# Reading a Minibinder's Interface with a DUF305 Protein

Our target is a DUF305 domain-containing protein from Pseudomonadota, possibly a single domain of it.

Target sequence: MSDVNYMRAMIPHHSIAVLTSIQAHIRDPRVRELADDSIEAQVREIAQMKRLIAELEQNPPPQLHPTCLHGCALNQLNGLRSGT

Starting binder: QLILELTEEVVRFAEEGRSSSGMVRRAIRRLEKSRRVFRRIERRMERSGSMSEDVRASFRRTERRFRLLRRFLELMLEDEEEQQ

Structure prediction before any mutation:
């Protein structure tokens, strides 16, 4: 059960927490700010998990990637996605 | 009030939108409409002199939540596009 399966399971939990925290009726502005900070962190974590999933699926788990060339290909893919 | 109602509607679309990119795109469009309405209200209160520091801070927190929700929806849209 791979790191990918763990992250795929975690993304829905983060998504629910983000949506719930956006909807929450919080009156104290200090608590509201904490909730908004948490939302921001979780959105960032979702993006990180999705990136890691994409990288691991392109370079499967035996940590021995085919050579540095495949590592360079990962960097090129990241650049292409940014360029799009 | 109005923001909460619109956010709840977007949340329902996002929860149901596990199913399609069309629903996520619709949710993004509605969120942007809501953001434009919210900015119009903010500018109106600025002109009328009704903007205390507490009110101004509340508007900033709400705008932050609009940005975070949009970023979340864009991440969900990426998942749909990758499956195609």
């Amino acid at each position: 059960m791979s790191d990918v399966n763990y992250m795929r399971a975690m993304i829905p939990h983060h998504s629910i927490a983000v949506l719930t925290s956006i909807q929450a009726h919080i009156r104290d502005p200090r608590v509201r700010e904490l909730a908004d900070d948490s939302i921001e962190a979780q959105v960032r974590e979702i993006a990180q998990m999705k990136r890691l999933i994409a990288e691991l699926e392109q370079n499967p788990p035996p940590q021995l990637h085919p050579t540095c060339l495949h590592g360079c290909a990962l960097n090129q893919l990241n650049g292409l996605r940014s360029g799009t | 009030q109005l923001i909460l109602e619109l956010t709840e509607e977007v949340v329902r679309f996002a929860e149901e939108g596990r199913s399609s990119s069309g629903m996520v795109r619709r949710a993004i469009r509605r969120l942007e409409k809501s953001r434009r309405v919210f900015r119009r209200i903010e500018r109106r209160m600025e002109r009328s002199g009704s903007m205390s520091e507490d009110v101004r801070a509340s508007f900033r927190r709400t705008e932050r939540r609009f940005r975070l929700l949009r970023r979340f929806l864009e991440l969900m849209l990426e998942d749909e596009e990758e499956q195609q």

The binder sits against a helical surface, mainly through its helix 3. At one end, its Arg61, Arg64 and Arg65 face a charged stretch of the target that includes Arg32, Asp36, Asp37 and Glu40. Further along, binder Leu68, Leu69, Phe72 and Leu75 cover largely nonpolar ground, and binder Asp79 pairs with target Lys50. From helix 1, Thr7 meets target Gln23 and Val11 meets target Leu19.

All structures and binding effects here are computed predictions, and experiments might show otherwise. Each design mutates the parent sequence, meaning the best binder so far, and only a favored design replaces that parent.

## The helix 3 arginines and their surroundings

Problem: Binder Arg65 lies against target Asp36 and the like-charged Arg32, while binder Arg71 rests on target Val43. What do R65L/R71K do?

Solution: The calculation disfavors this design and finds no reliable pose for it. Leucine removes a possible repulsion, but the attraction to target Asp36 may matter more. The lysine could also contribute.

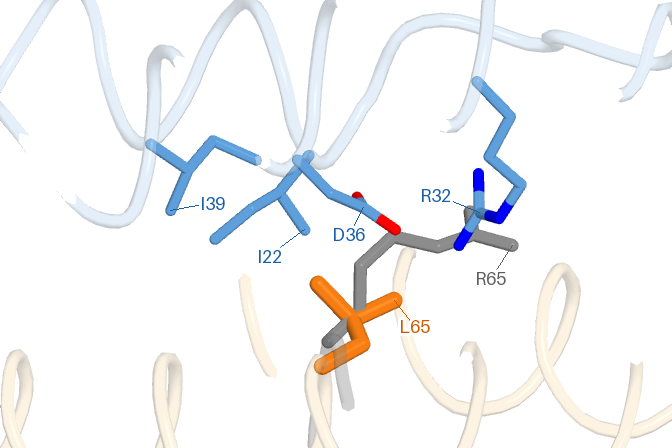
R65L beside target Ile22, Arg32, Asp36 and Ile39, with the old side chain gray, the new one orange and target residues blue. The close-ups each come from a single predicted structure, whose polar contacts are dashed; the text counts only contacts that most of the models share.

Problem: Binder Leu4 grazes target Gln23, Arg61 lies on target Pro29 and Arg32, and Leu69 touches target Ile22. How does L4Y/R61Q/L69F fare?

Solution: It comes out about level. Tyr4 contacts target Gln23 and hydrogen-bonds to target His25, Gln61 bonds to the backbone of target Pro29, and Phe69 spans target Leu19 and Ile22. New contacts need not improve predicted binding.

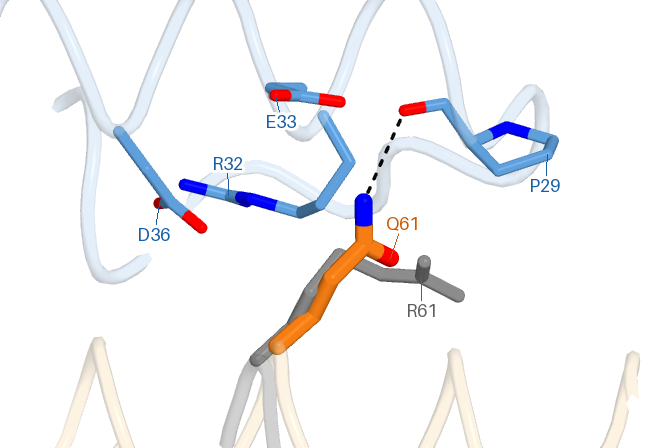
R61Q near target Pro29, Arg32, Glu33 and Asp36.

Problem: Binder Leu4 only skims target Gln23, and binder Glu15 has no lasting partner. What follows from L4M/E15D?

Solution: The calculation is essentially indifferent. Neither new residue holds a contact, which probably explains why, although binder Arg61 also slips off target Arg32.

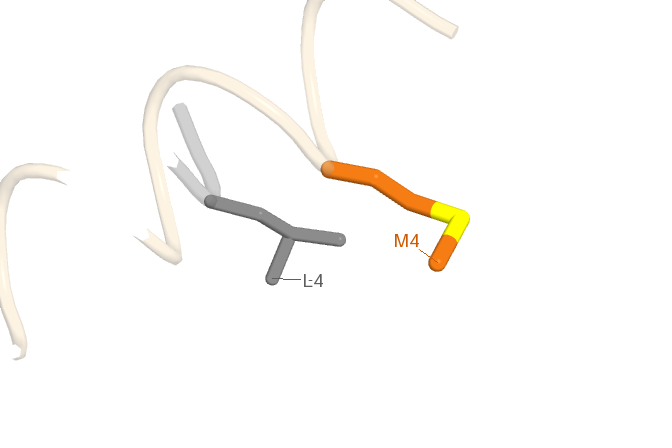
L4M, with the old binder laid onto the new pose and no target residue close enough to draw.

Problem: T7K/R65K puts lysine where threonine meets target Gln23 and where arginine meets target Arg32 and Asp36. What would you expect?

Solution: The pair is strongly disfavored, with no dependable placement on the target. Lysine may be too long at position 7, or a poor substitute for arginine's broad, hydrogen-bonding tip at 65.

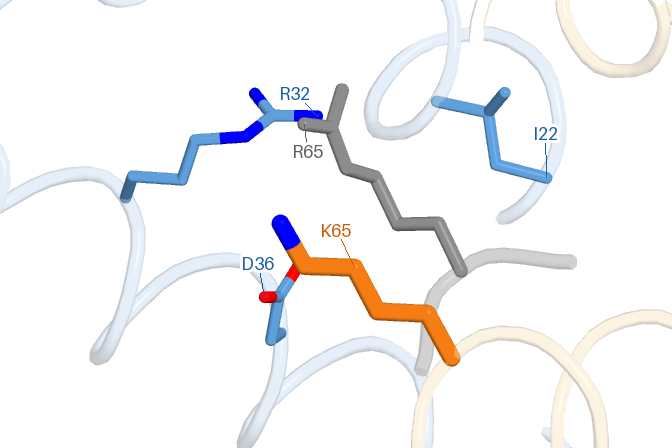
R65K among target Ile22, Arg32 and Asp36.

Problem: Binder Arg64 touches target Asp36 and forms salt bridges with target Asp37 and Glu40. Binder Leu69 leans on target Ile22. What about R64G/L69V?

Solution: The calculation heavily disfavors it, and the pose is uncertain. Glycine cannot make salt bridges, valine has less reach than leucine, and both suit a helix less well. Any of these could be responsible.

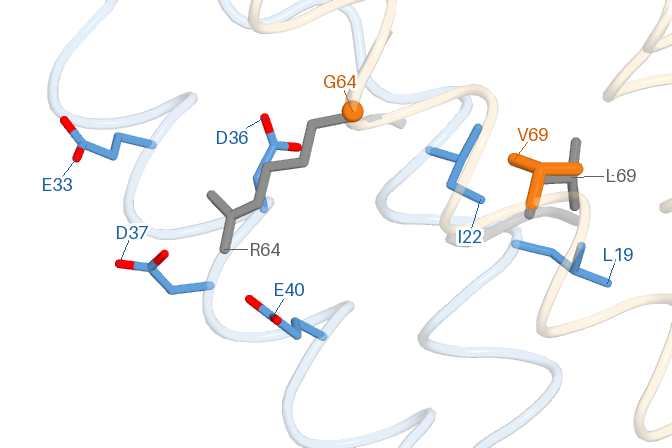
R64G/L69V laid onto the parent's pose, with target Leu19, Ile22, Asp36, Asp37 and Glu40.

Problem: Binder Arg64 and Arg65 share target Asp36, and the former also bridges to target Asp37 and Glu40. Where does R64K/R65Y land?

Solution: It is sharply disfavored and yields no trustworthy complex. Charge alone may be insufficient at 64, or tyrosine at 65 may fit this acidic patch poorly.

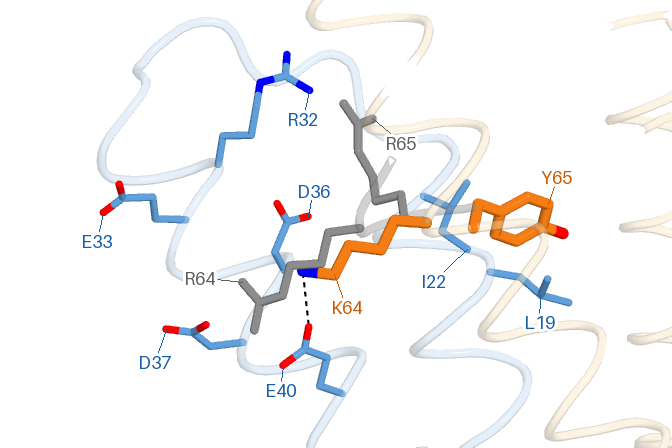
R64K/R65Y facing target Arg32, Asp36, Asp37 and Glu40.

Problem: R65W/R71M places hydrophobic side chains where one arginine meets target Arg32 and Asp36 and another meets target Val43. Which way does it go?

Solution: This design is strongly disfavored, without a pose we can interpret. Methionine seems a reasonable neighbor for valine, so suspicion falls on the bulky, uncharged tryptophan, though it is not tested alone.

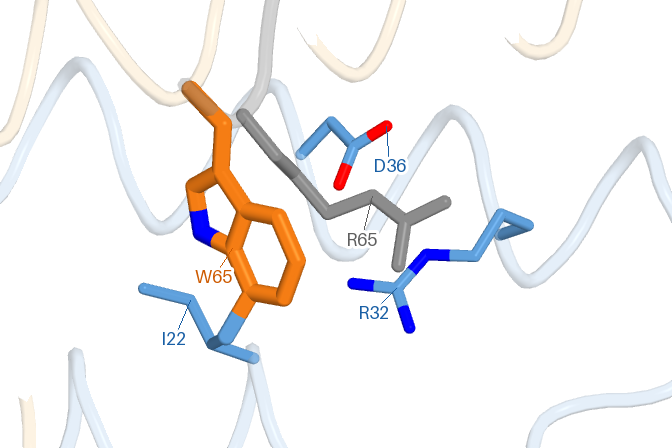
R65W next to target Ile22, Arg32 and Asp36.

Problem: Binder Val11 sits on target Leu19, and binder Arg71 on target Val43. What comes of V11L/R71I?

Solution: It is neither favored nor disfavored. Leu11 and Ile71 keep the same nonpolar partners. Position 71 apparently can do without its charge here, which points toward Arg65 as the costly loss in the designs that changed both.

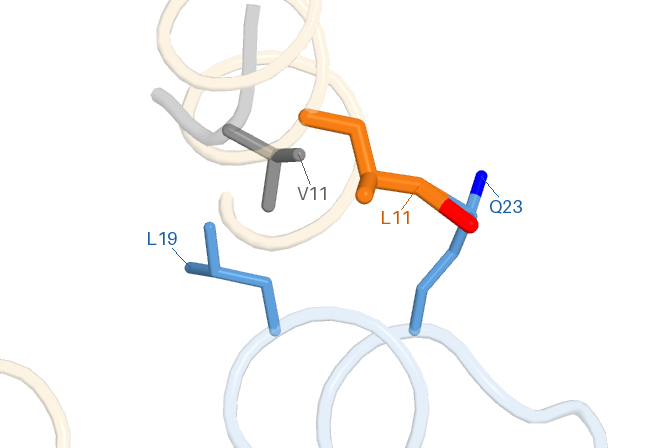
V11L beside target Leu19 and Gln23.

Problem: L4K/V11T/R64M alters a glancing contact with target Gln23, the packing on target Leu19, and the residue bridging target Asp37 and Glu40. Your prediction?

Solution: It is disfavored by a wide margin, and no convincing pose emerges. Methionine cannot form salt bridges, a plausible cause given the other Arg64 replacements, but the helix 1 mutations may share the blame.

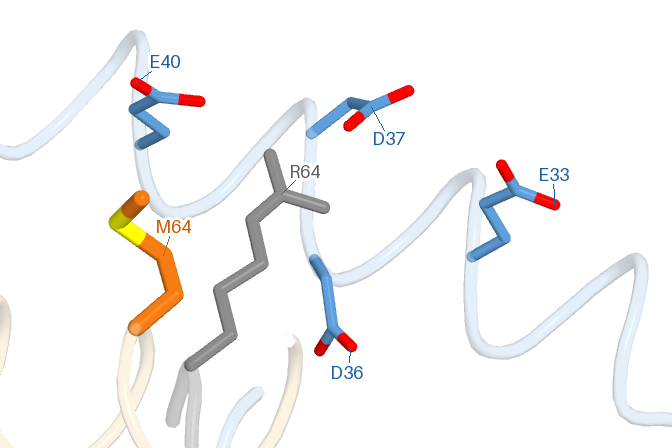
R64M opposite target Glu33, Asp36, Asp37 and Glu40.

## Helix 1 and the nonpolar center

Problem: Binder Thr7 touches target Gln23, Val11 touches target Leu19, and Ala14 has no regular partner. What does T7A/V11E/A14V bring?

Solution: The calculation strongly favors it, and all three mutations enter the parent sequence. Ala7 nestles against target Ile22 and Gln23. Glu11 retains target Leu19 while hydrogen-bonding to target Gln23, and Val14 reaches target Ile16. Elsewhere, binder Ile3 gains target Ile22, and binder Arg71 forms a salt bridge with target Glu40.

Perhaps the small alanine lets helix 1 settle closer, while glutamate offers both a nonpolar stem and a polar tip. The credit belongs to the set.

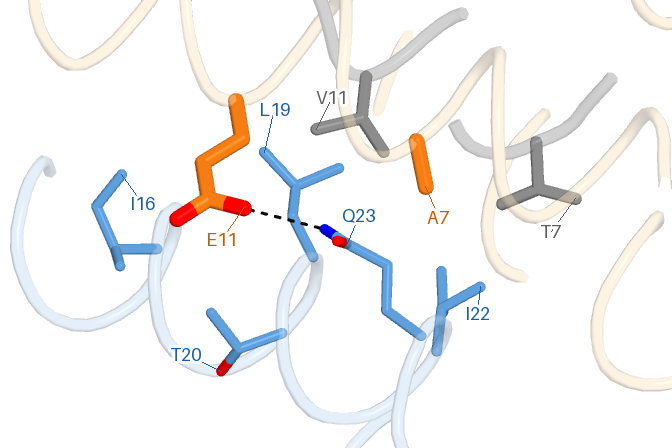
T7A/V11E with target Ile16, Leu19, Thr20, Ile22 and Gln23, the old binder laid onto the new pose.

Problem: In this new parent, Glu8 brushes target Gln23, and Leu68 lies against target Ile39 and Glu40. How does E8R/L68K compare?

Solution: It is heavily disfavored and cannot be placed with confidence. Lysine could in principle pair with target Glu40, but burying its charge against target Ile39 probably costs more. The arginine's share is not separated here.

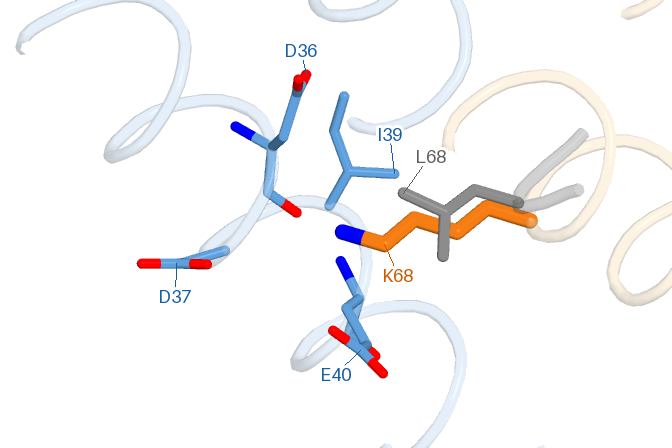
L68K laid onto the parent's pose, near target Asp36, Asp37, Ile39 and Glu40.

Problem: Binder Ala7 meets target Ile22 and Gln23, Leu68 meets target Ile39 and Glu40, and Phe72 covers target Ser15, Leu19 and Ile46. What happens with A7R/L68H/F72S?

Solution: The calculation strongly disfavors the trio and leaves its pose unresolved. Arginine may crowd helix 1, while histidine and serine likely give up hydrophobic packing at the center.

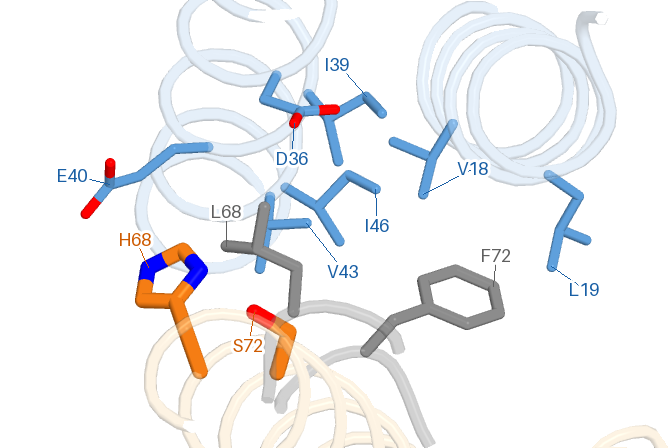
L68H/F72S laid onto the parent's pose, with target Val18, Leu19, Ile39, Glu40 and Ile46.

Problem: Binder Leu4 now rests on target Gln23, which binder Glu8 only brushes. What is the verdict on L4Q/E8R?

Solution: It is favored by the calculation and becomes the parent sequence. Both new side chains lie against target Gln23, and Gln4 hydrogen-bonds to its backbone, something leucine's side chain cannot do. That may explain the gain, though either mutation could contribute. Since E8R is acceptable here, L68K looks the likelier culprit in their earlier pairing.

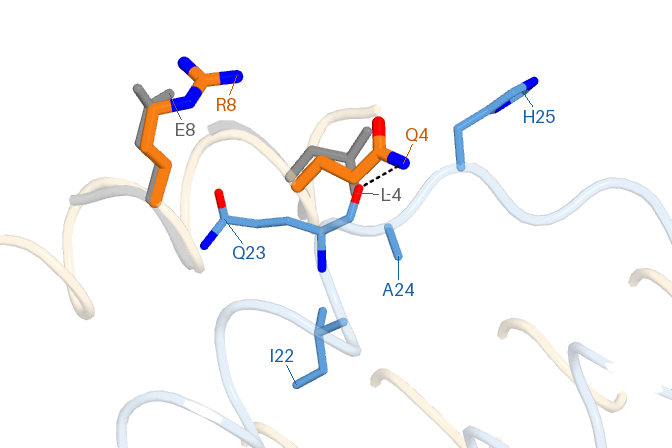
L4Q/E8R around target Ile22, Gln23, Ala24 and His25.

## Position 72 and the periphery

Problem: Neither Ala57 in binder helix 3 nor Glu82 in the binder's tail keeps contact with the target. What do A57G/E82W change?

Solution: Very little, by the calculation. Both positions stay disengaged, and a new contact between binder Val14 and target Ser15 brings no evident advantage.

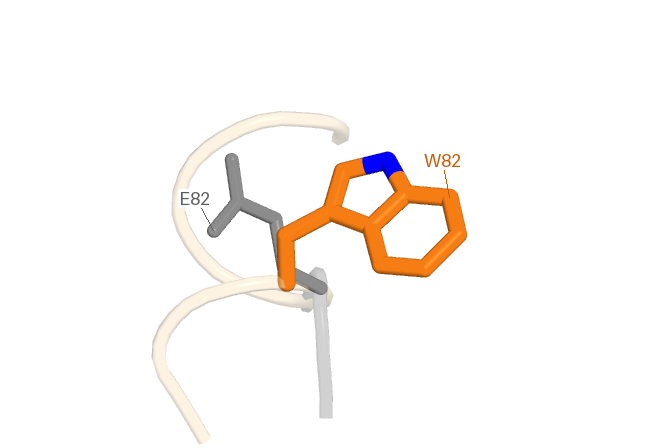
E82W, with no target residue near enough to draw.

Problem: Binder Phe72 covers target Ser15, Val18, Leu19 and Ile46, whereas binder Glu53 lacks a steady partner. How does E53A/F72L do?

Solution: It roughly ties with the parent. Ala53 stays free, and Leu72 loses target Ile46 but keeps the other partners, while binder Val14 picks up target Pro12. A smaller hydrophobic side chain seems adequate at 72.

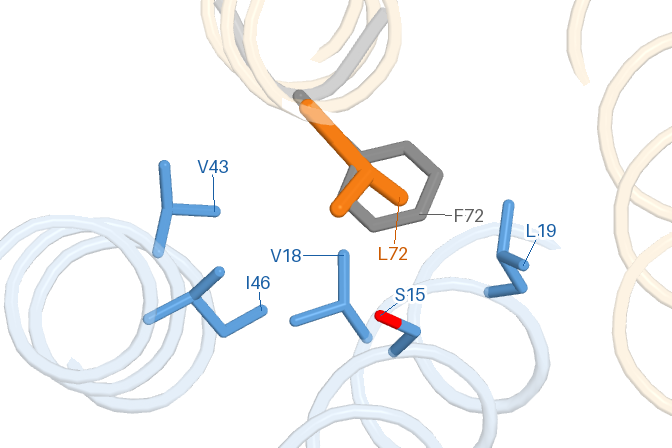
F72L among target Ser15, Val18, Leu19, Val43 and Ile46.

Problem: Now pair that change at binder Phe72 with one at binder Arg8, which lies on target Gln23. Where does R8S/F72L fall?

Solution: The calculation shows no real preference. Ser8 scarcely reaches target Gln23, and Leu72 packs as before. This suggests that binder Arg8 is dispensable and that Gln4 may have supplied more of their joint gain.

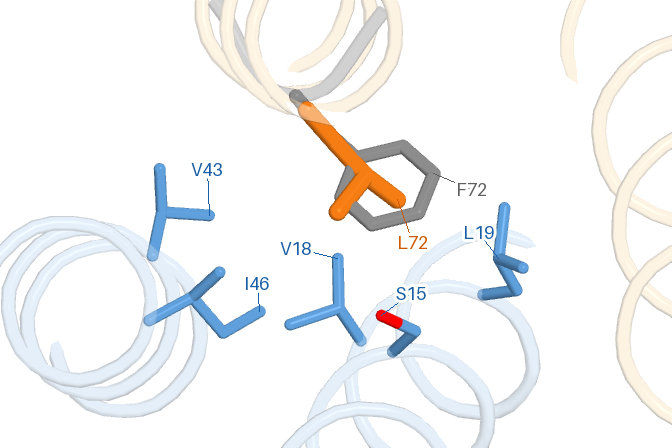
F72L facing target Ser15, Val18, Leu19 and Ile46.

Problem: F66Y/F72L/E82W combines that same central substitution with mutations at two binder positions lacking stable contacts. What results?

Solution: Another draw, so the parent keeps Phe72. Tyr66 finds no partner, Trp82 just grazes the target's Arg8, and Leu72 again holds target Ser15, Val18 and Leu19. Leucine appears sufficient with each set of companions.

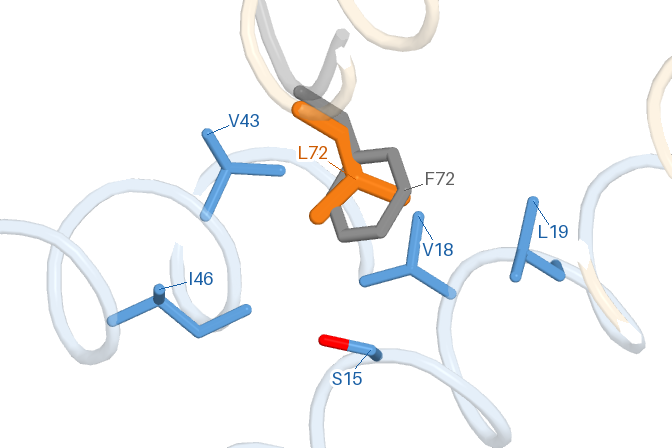
F72L alongside target Val18, Leu19, Val43 and Ile46.

## Around target Ile22 and the acidic patch

Problem: Binder Ala7 and Leu69 both touch target Ile22, from different helices. A7V/L69A enlarges one and shrinks the other. What is the net effect?

Solution: The design is strongly disfavored, with no credible pose. Valine may push helix 1 outward, and alanine may leave a gap beneath helix 3. Bulk apparently cannot simply be traded between these sites.

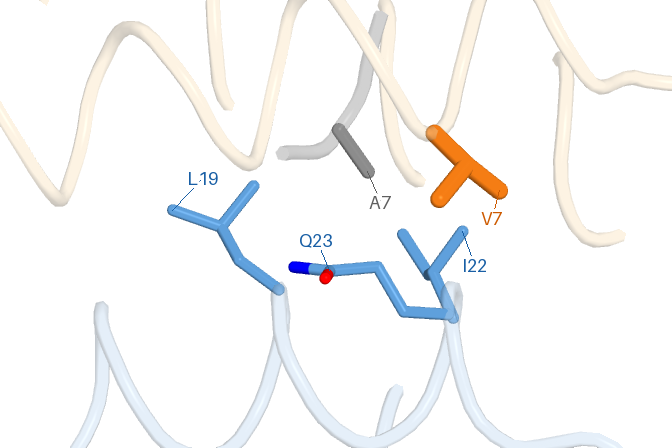
A7V laid onto the parent's pose, beside target Leu19, Ile22 and Gln23.

Problem: Binder Val10 contacts target Leu19, Arg61 contacts target Pro29 and Arg32, and Arg64 bridges to target Asp37 and Glu40. What do you make of V10M/R61V/R64Y?

Solution: The calculation heavily disfavors it, this time with a pose to inspect. Met10 keeps target Leu19, Val61 keeps only target Arg32, and Tyr64 only target Asp36. Binder Gln4 loses its backbone hydrogen bond, although binder Glu11 gains a bond to target Thr20 and Arg65 one to the backbone of target Ile22. The missing salt bridges are a likely cause, consistent with the other designs that replace Arg64.

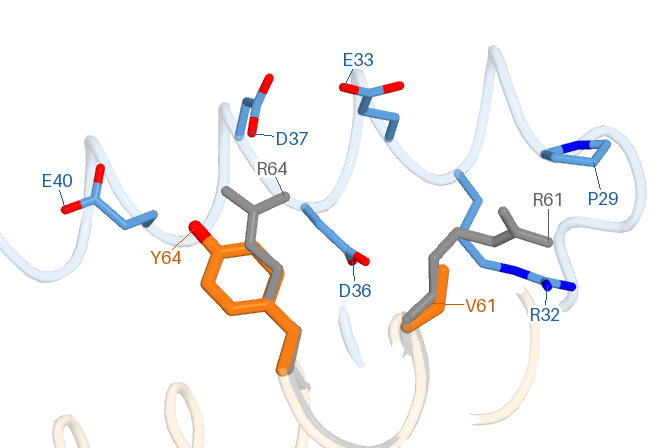
R61V/R64Y with target Pro29, Arg32, Asp36, Asp37 and Glu40.

## The whole interface

The best design overall carries L4Q/T7A/E8R/V11E/A14V. It is strongly favored over the start, and its interface is predicted with confidence.

Final binder: QLIQELAREVERFVEEGRSSSGMVRRAIRRLEKSRRVFRRIERRMERSGSMSEDVRASFRRTERRFRLLRRFLELMLEDEEEQQ

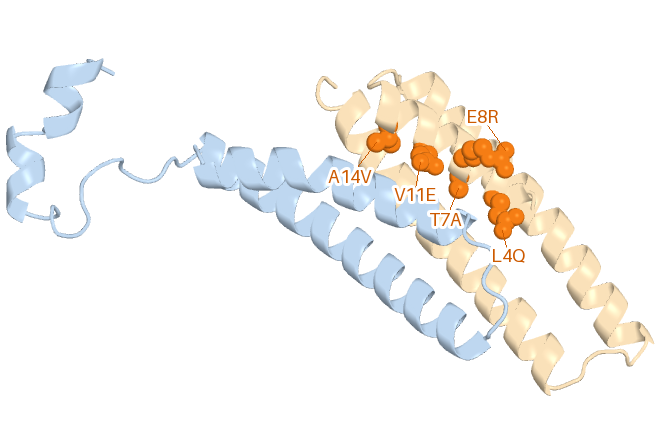
The final complex, with the target pale blue, the binder pale orange and side chains that differ from the start as orange spheres.

What does this target want? On binder helix 3, the predictions favor arginines at 64 and 65 for target Asp36, Asp37 and Glu40, despite the target's nearby Arg32. They favor substantial hydrophobic side chains in the center: leucine at 68 against target Ile39, and leucine or phenylalanine at 69 and 72 around target Ile22 and Leu19. Binder Leu75, Glu78 and Asp79 complete the modelled interface around target Lys50, but are never varied.

On binder helix 1, the favored combination is a small residue at 7, hydrogen-bonding partners for target Gln23 at 4 and 11, and valine at 14 against target Ile16. Mutations away from the interface bring no predicted benefit.

The predictions argue against replacing binder Arg64 or Arg65, even with lysine, putting polar residues at 68 or 72, shrinking 69, or enlarging 7. Each of these cautions is inferred from mutations made in combination.